User: The target is a CBS domain-containing protein from Actinomycetes.

Target sequence: MTAPDFRGASTVGEAMLRVPKVLDASATAGEVRALFEDDHVHAALVVSGETLLSVVERPDLDGLPDALPACRAGRVTGRVVGPEADLYATWLSMSRRRLAVVDASGRLLGLLCLKRSGRGFCSDADVAARAQDRESGCRGGPSRTAPACFSASPL

Starting minibinder: NEDKKKVKYIKKVYNKYRGSSKFSEELIKLLQPGSGFPVNLTSQKAIELNLEIRKLFIIGEDEKVIEVLKEYGVSPKNFVKVLKEVIKRVQ

In silico complex, binder last:
Amino acid sequence: MTAPDFRGASTVGEAMLRVPKVLDASATAGEVRALFEDDHVHAALVVSGETLLSVVERPDLDGLPDALPACRAGRVTGRVVGPEADLYATWLSMSRRRLAVVDASGRLLGLLCLKRSGRGFCSDADVAARAQDRESGCRGGPSRTAPACFSASPL
Amino acid sequence: NEDKKKVKYIKKVYNKYRGSSKFSEELIKLLQPGSGFPVNLTSQKAIELNLEIRKLFIIGEDEKVIEVLKEYGVSPKNFVKVLKEVIKRVQ
């Protein structure tokens, strides 16, 4: 196997996506299913404030009711990595294409996203380009747009 | 009974040091080999354990903390000992 192209990165933190899509702890399994209607979305990151609670992958939702809190789906075991971890060693050992990047306190820092080819990691620019092609109005709107799709409902 | 007391203590410590990077850093360090405690986690497993315990307290499933500790091969007694040393170091 030829060496992957890490674009000069040597640590996980240098290669991670810094603006991953997250769901709040109040999110439901039904909302995660809706997120997964985009075939390119393979993991949902559930947070409370900045703390990662769970990484939900598509199979984790099988058989779960829509009303279940998303934080009760998925797991962090085997799905997280630290930002100072060696990138090459991490790449060699990855059994999945996504790892949440967290610090020692469990604060979510980013998402390490392996390309489908397996030969490098997706950049924020790559993800932004794909999102622009498939984005809904709620998430693809300008930053000045209020998050009405999320915050419009009473809790 | 004794496990319930340990869970209450662990929760009290986690609440007191909520948001403390130094607390978490020392905890991760002391859960690894060579710390002087009979705990043998890689840094990765120590981070995962800390996150799982925080999650259980956030979602109100405190009673599962003992089960999670056992899954990681950490006795509740030893975890409490580690927490007491962490507190000494961060104070």
């Amino acid at each position: 196997m030829t060496a992957p192209d890490f674009r000069g990165a040597s640590t996980v933190g240098e290669a991670m996506l810094r603006v991953p899509k997250v769901l709040d702890a109040s999110a439901t399994a039904g909302e995660v299913r809706a997120l997964f209607e985009d075939d390119h979305v393979h993991a949902a990151l559930v947070v409370s404030g900045e703390t990662l609670l769970s990484v939900v992958e598509r199979p984790d939702l099988d058989g779960l009711p829509d009303a279940l809190p998303a934080c009760r789906a998925g797991r962090v075991t085997g799905r997280v990595v630290g930002p100072e971890a060696d990138l090459y060693a991490t790449w060699l050992s990855m059994s999945r294409r996504r790892l949440a990047v967290v610090d020692a306190s469990g604060r979510l820092l980013g998402l390490l996203c392996l390309k489908r080819s397996g030969r490098g990691f997706c950049s924020d620019a790559d993800v932004a380009a794909r999102a622009q092609d498939r984005e809904s109005g709620c998430r693809g709107g300008p930053s000045r747009t209020a998050p009405a799709c999320f915050s419009a409902s009473p809790l | 009974n004794e496990d319930k007391k340990k869970v209450k203590y662990i929760k009290k410590v986690y609440n007191k040091y909520r948001g403390s990077s130094k607390f978490s850093e020392e905890l991760i360090k002391l859960l690894q080999p060579g710390s002087g405690f009979p705990v043998n986690l890689t840094s990765q497993k120590a981070i995962e354990l800390n996150l799982e315990i925080r999650k259980l307290f956030i979602i109100g499933e405190d009673e599962k903390v003992i089960e999670v500790l056992k899954e990681y091969g950490v006795s509740p007694k030893n975890f409490v000992k580690v927490l007491k040393e962490v507190i000494k170091r961060v104070q």

Reply: Every structure and binding effect here is computed rather than measured.

User: The first design has phenylalanine in place of Ile47, a residue on the binder's third helix that only grazes target Val102 and Asp103. Does this damage the interface?

Reply: No, predicted binding benefits greatly. The ring lies against target Val80, Val81, Gly82, Val102 and Ala104, probably covering a largely nonpolar patch that isoleucine hardly reaches. This becomes the working design.

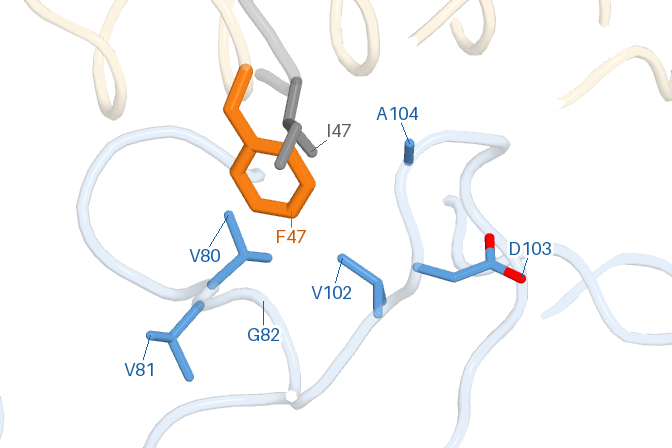
Phenylalanine (orange) in place of Ile47 (gray), with target residues including Val80, Val102 and Ala104 in blue. Each close-up shows one of several predicted models, with close polar atoms joined by dashes; the text follows the consensus of the predictions, so the two can differ.

User: Next come serine in place of Glu48 and leucine in place of Ile58, on the same helix. Glu48 touches target Thr77 and hydrogen-bonds to the Gly78 backbone, while Ile58 meets target Thr51 and Leu53. Is the association less stable?

Reply: Yes, it is predicted to be far less stable, so both edits are dropped. Leucine still meets target Leu53, but serine seems too short to bond with Gly78. Either edit could contribute.

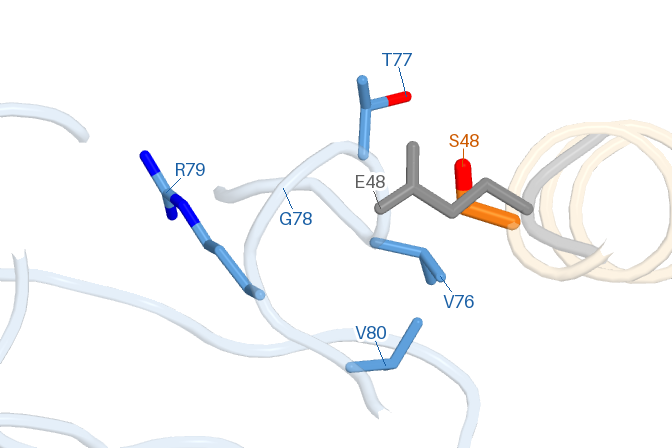
Serine in place of Glu48, beside target Val76 through Val80.

User: Binder Gln44, also on that helix, hydrogen-bonds to the target's Val80 backbone. Up, down or flat: how does isoleucine in place of Gln44 affect binding?

Reply: Down, in the prediction. Isoleucine's side chain cannot form that bond and only brushes Val80, which likely explains the loss. Glutamine stays.

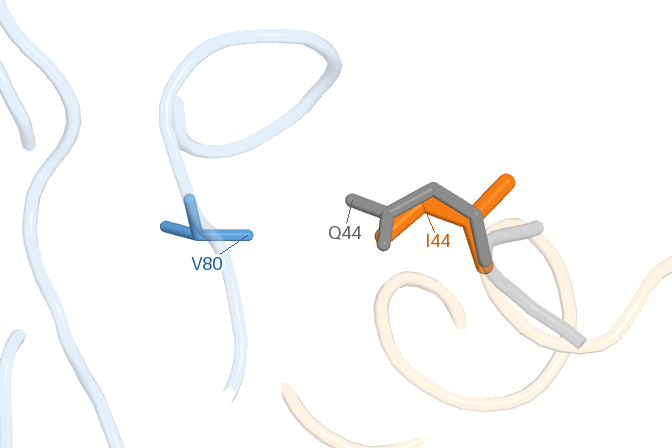
Isoleucine in place of Gln44, near target Val80.

User: Would valine in place of Phe47, which covers the patch around target Val80 and Val102, hurt the binder's grip?

Reply: Yes, it would greatly weaken predicted binding. Valine only skims target Val102, Asp103 and Ala104. Like isoleucine, it branches close to the backbone and apparently lacks the reach, so phenylalanine stays.

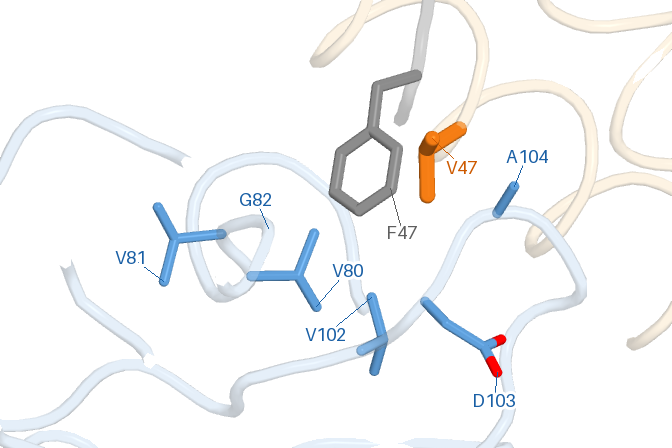
Valine in place of Phe47, with target Val80 through Gly82 and Val102 through Ala104.

User: Binder Arg54 hydrogen-bonds to the target's Ser105 backbone, and Glu61, in a binder loop, forms a salt bridge with target Arg72. Do histidine in place of Arg54 and glutamine in place of Glu61 damage the interface?

Reply: No, binding is expected to hold. Both interactions disappear, though glutamine still rests on target Arg72 and the binder's Gly19 backbone gains a hydrogen bond to target Arg107. The lost bonds may be minor, or offset by the new one. Neither edit is kept.

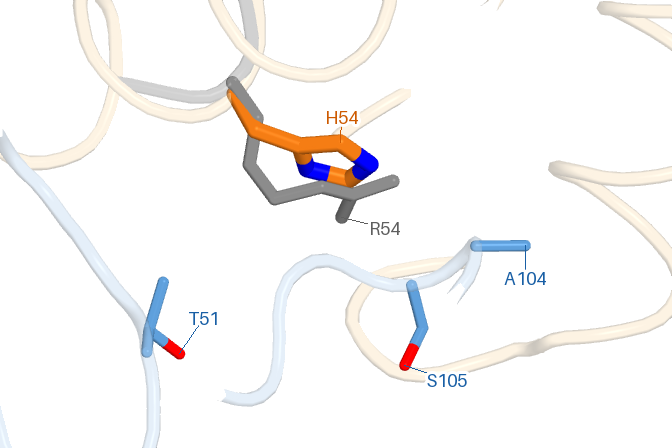
Histidine in place of Arg54, with target Thr51, Ala104 and Ser105.

User: Tyr72, on the binder's fourth helix, hydrogen-bonds to target Thr77. Does phenylalanine in place of Tyr72 make the association less stable?

Reply: No, the modelled association becomes more stable, and the edit joins the working design. Without its hydroxyl, the ring loses the bond and has only slight contact with Thr77, so the contacts don't explain the gain.

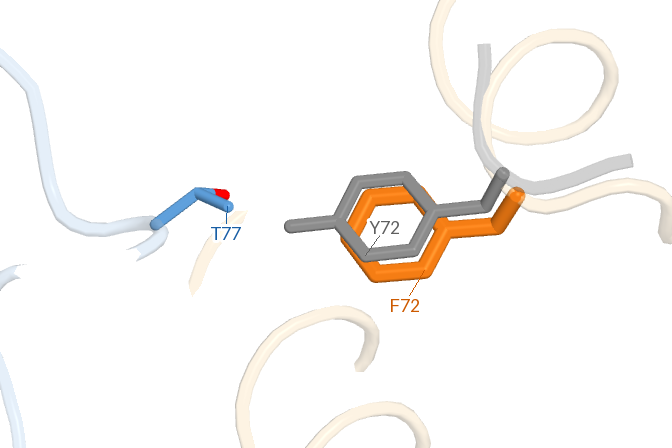
Phenylalanine in place of Tyr72, near target Thr77.

User: Glu52, on the binder's third helix, hydrogen-bonds to the backbone and side chain of target Thr77. Is binding up, down or flat with lysine in place of Glu52?

Reply: Predicted binding is sharply down. Lysine hardly engages target Val76 and Thr77, probably because it cannot accept hydrogen bonds as a carboxylate does. Glutamate stays.

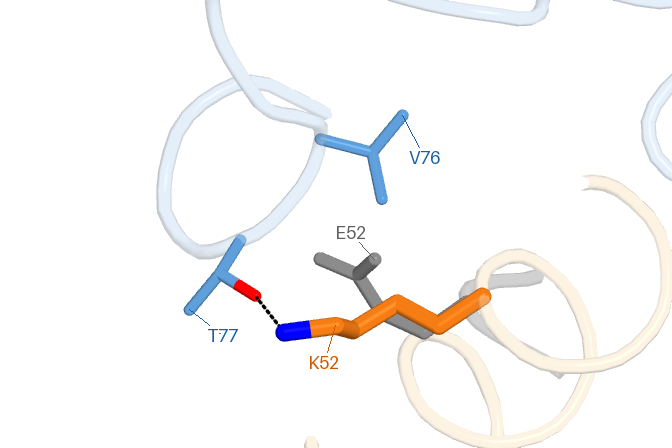
Lysine in place of Glu52, beside target Val76 and Thr77.

User: Ser21, on the binder's second helix, grazes target Ser105. Lys55, on its third, rests on target Leu53 and hydrogen-bonds to the Leu53 and Cys71 backbones. Would leucine in place of Ser21 with arginine in place of Lys55 hurt the grip?

Reply: No, they would improve the predicted grip, and both enter the working design. Leucine settles against target Asp103, Ala104 and Ser105, while arginine keeps lysine's bonds and also reaches target Val76. Broader packing may help, but neither edit can be credited alone.

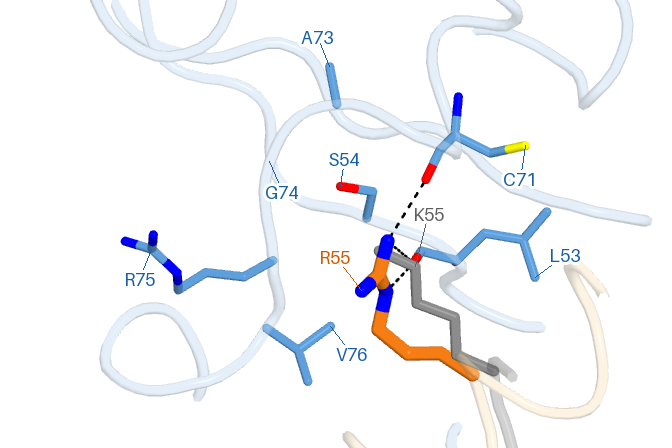
Arginine in place of Lys55, with target Leu53, Cys71 and Val76.

User: Does glutamate in place of Gly19, a binder loop residue just brushing target Ser105, damage the interface?

Reply: No, computed binding holds. Glutamate finds no lasting target contact, suggesting that this position is peripheral. The working design keeps glycine.

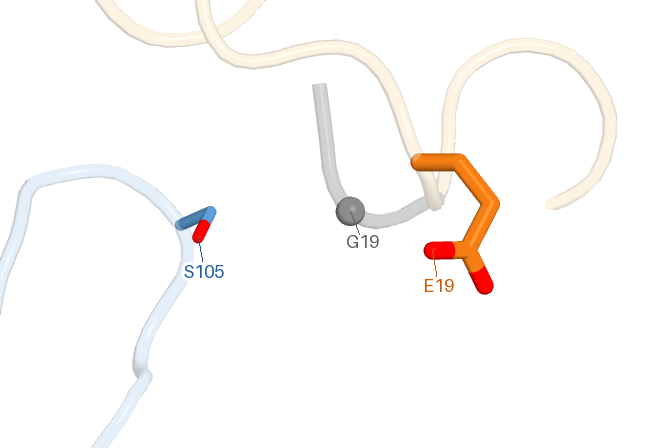
Glutamate in place of Gly19, with target Ser105.

User: Binder Leu21 lies against target Asp103, Ala104 and Ser105. Does glutamine in place of Leu21 destabilize the association?

Reply: No, predicted stability is about the same. Glutamine touches and hydrogen-bonds to target Ser105, perhaps making up for its narrower packing. Leucine stays.

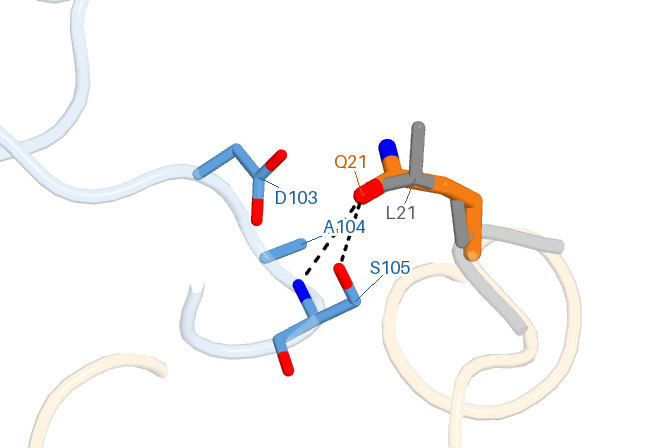
Glutamine in place of Leu21, beside target Asp103 through Ser105.

User: Leu51, on the binder's third helix, sits against Val102 in a target strand. Up, down or flat for arginine in place of Leu51?

Reply: Far down, as modelled, so leucine stays. Arginine leaves Val102 for target Ser105 and Gly106, bonding to the Ser105 backbone, while binder Asn50 and Arg54 lose their hydrogen bonds to that loop. A long, charged side chain probably suits this nonpolar spot poorly and disturbs its neighbours.

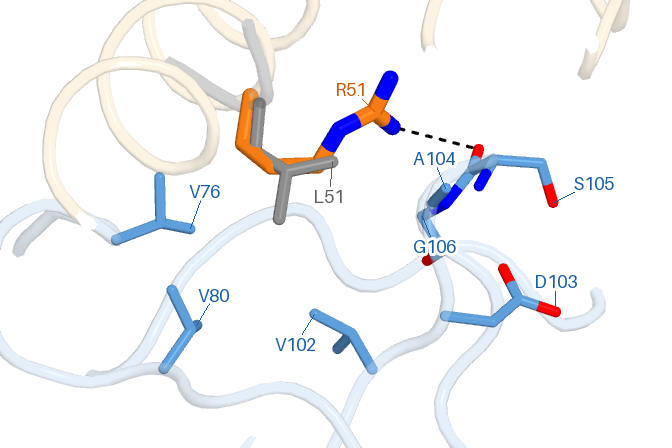
Arginine in place of Leu51, with target Val102, Ser105 and Gly106.

User: Would methionine in place of Leu21, which contacts the target loop from Asp103 to Ser105, loosen the grip?

Reply: No, predicted binding holds steady. Methionine covers the same residues, plausibly because it is similarly sized and nonpolar. The working design is unchanged.

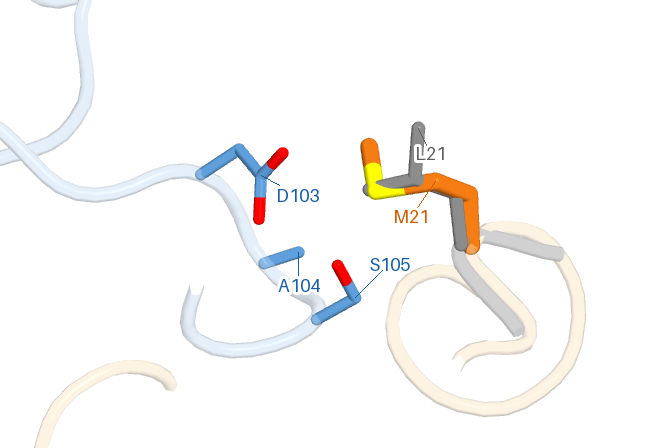
Methionine in place of Leu21, beside target Asp103 through Ser105.

User: Ser24, on the binder's second helix, touches target Ala104 and hydrogen-bonds to its backbone. Does phenylalanine in place of Ser24 harm the interface?

Reply: No, binding is expected to hold. The ring leans on target Ala104 and Ser105, but the bond goes and binder Leu21 and Phe47 lose some contact with that loop. Gains and losses may cancel, and serine stays.

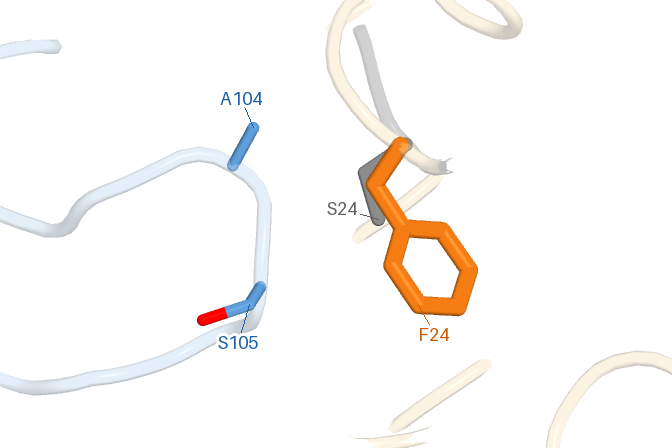
Phenylalanine in place of Ser24, near target Ala104 and Ser105.

User: Binder Phe47 spans target Val80 through Gly82 and Val102 through Ala104. Does leucine in place of Phe47 make the association less stable?

Reply: No, computed stability is about the same. Leucine retains target Val81, Val102 and Ala104. It branches farther from the backbone than isoleucine or valine, which may let it reach enough of the patch. Phenylalanine stays.

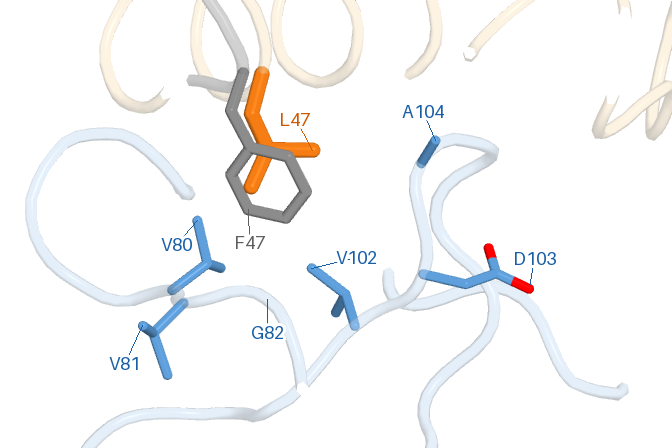
Leucine in place of Phe47, with target Val81, Val102 and Ala104.

User: Binder Glu48 meets target Thr77 and Gly78. Binder Ile59 nestles against target Leu53, Cys71 and Arg72, its backbone bonding to Arg72. Up, down or flat for glutamine in place of Glu48 plus tyrosine in place of Ile59?

Reply: Steeply down in the prediction, and neither is kept. The binder's placement is too uncertain for contacts to explain the loss or show which edit is responsible.

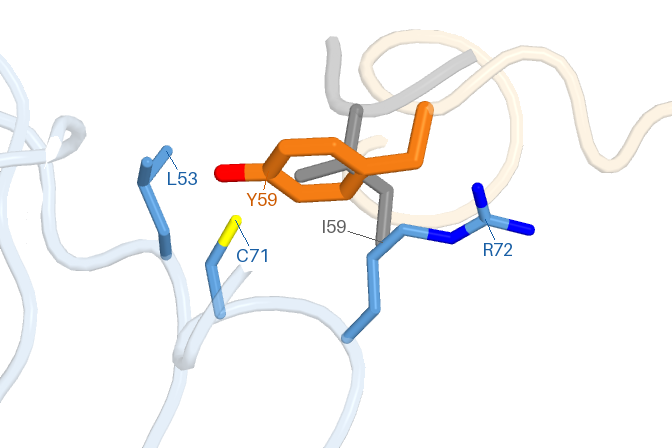
Tyrosine in place of Ile59, with target Leu53, Cys71 and Arg72.

User: Binder Phe47 covers the patch around target Val102, and binder Glu61 pairs with target Arg72. Would leucine in place of Phe47 plus phenylalanine in place of Glu61 hurt the grip?

Reply: No, the modelled grip holds steady. Leucine touches target Val102 and Ala104, and the new ring rests on Arg72. Since leucine alone changes little, the salt bridge again looks dispensable. Neither edit is carried forward.

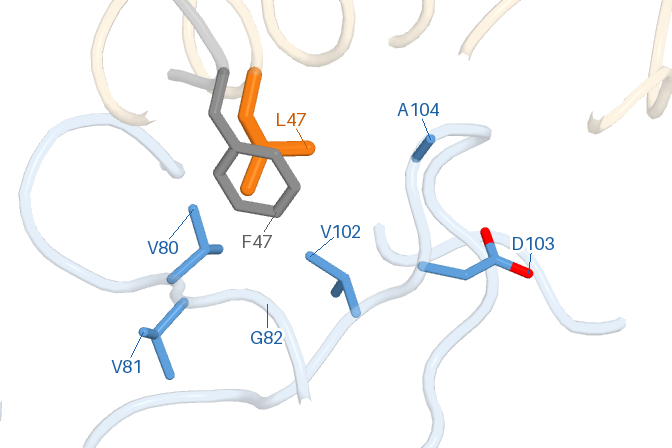
Leucine in place of Phe47 in the paired design, with target Val80, Val102 and Ala104.

User: Binder Arg55 touches target Leu53 and Val76 and bonds to the Leu53 and Cys71 backbones. Does serine in place of Arg55 damage the interface?

Reply: No, binding is predicted to hold. Serine keeps the contact and bond with target Leu53, while binder Glu52 and Glu71 gain salt bridges to target Arg75, possibly offsetting the losses. Arginine stays.

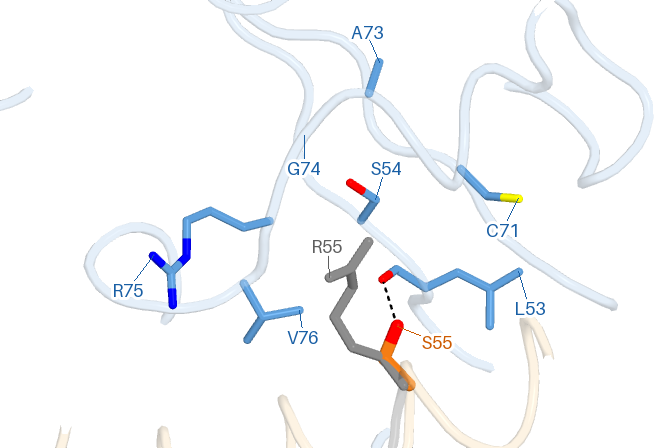
Serine in place of Arg55, with target Leu53, Cys71 and Arg75.

User: Which design is best overall, and what does this target want from a binder?

Reply: The working design with Leu21, Phe47, Arg55 and Phe72 is predicted to bind far better than the start, with a confidently modelled interface.

Its sequence: NEDKKKVKYIKKVYNKYRGSLKFSEELIKLLQPGSGFPVNLTSQKAFELNLEIRRLFIIGEDEKVIEVLKEFGVSPKNFVKVLKEVIKRVQ

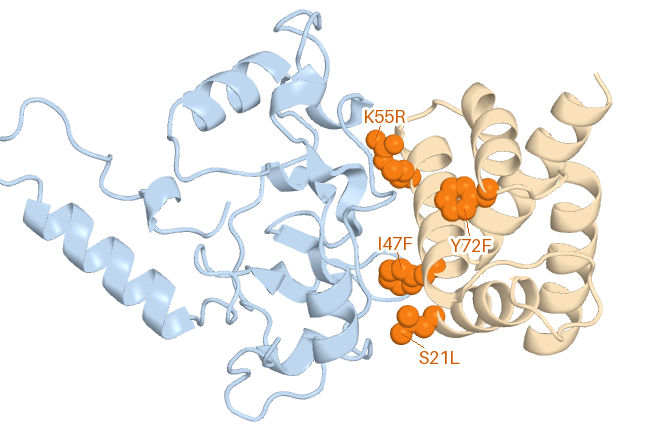
The final complex, with the target pale blue, the binder pale orange and side chains that differ from the start as orange spheres.

The predictions favor an interface carried by the binder's third helix. They prefer phenylalanine or leucine at 47 and leucine at 51, against the nonpolar patch around target Val102. They also favor side chains that hydrogen-bond to the neighbouring target loop: binder Gln44 to Val80, and binder Glu52 to Thr77. Binder Glu48, Ile58 and Ile59 seem worth keeping, though the evidence comes only from paired edits.

Elsewhere on the binder, phenylalanine is favored over tyrosine at 72, while positions 19, 21, 24, 54, 55 and 61 tolerate the alternatives tried. The predictions argue against isoleucine or valine at 47, isoleucine at 44, arginine at 51 and lysine at 52.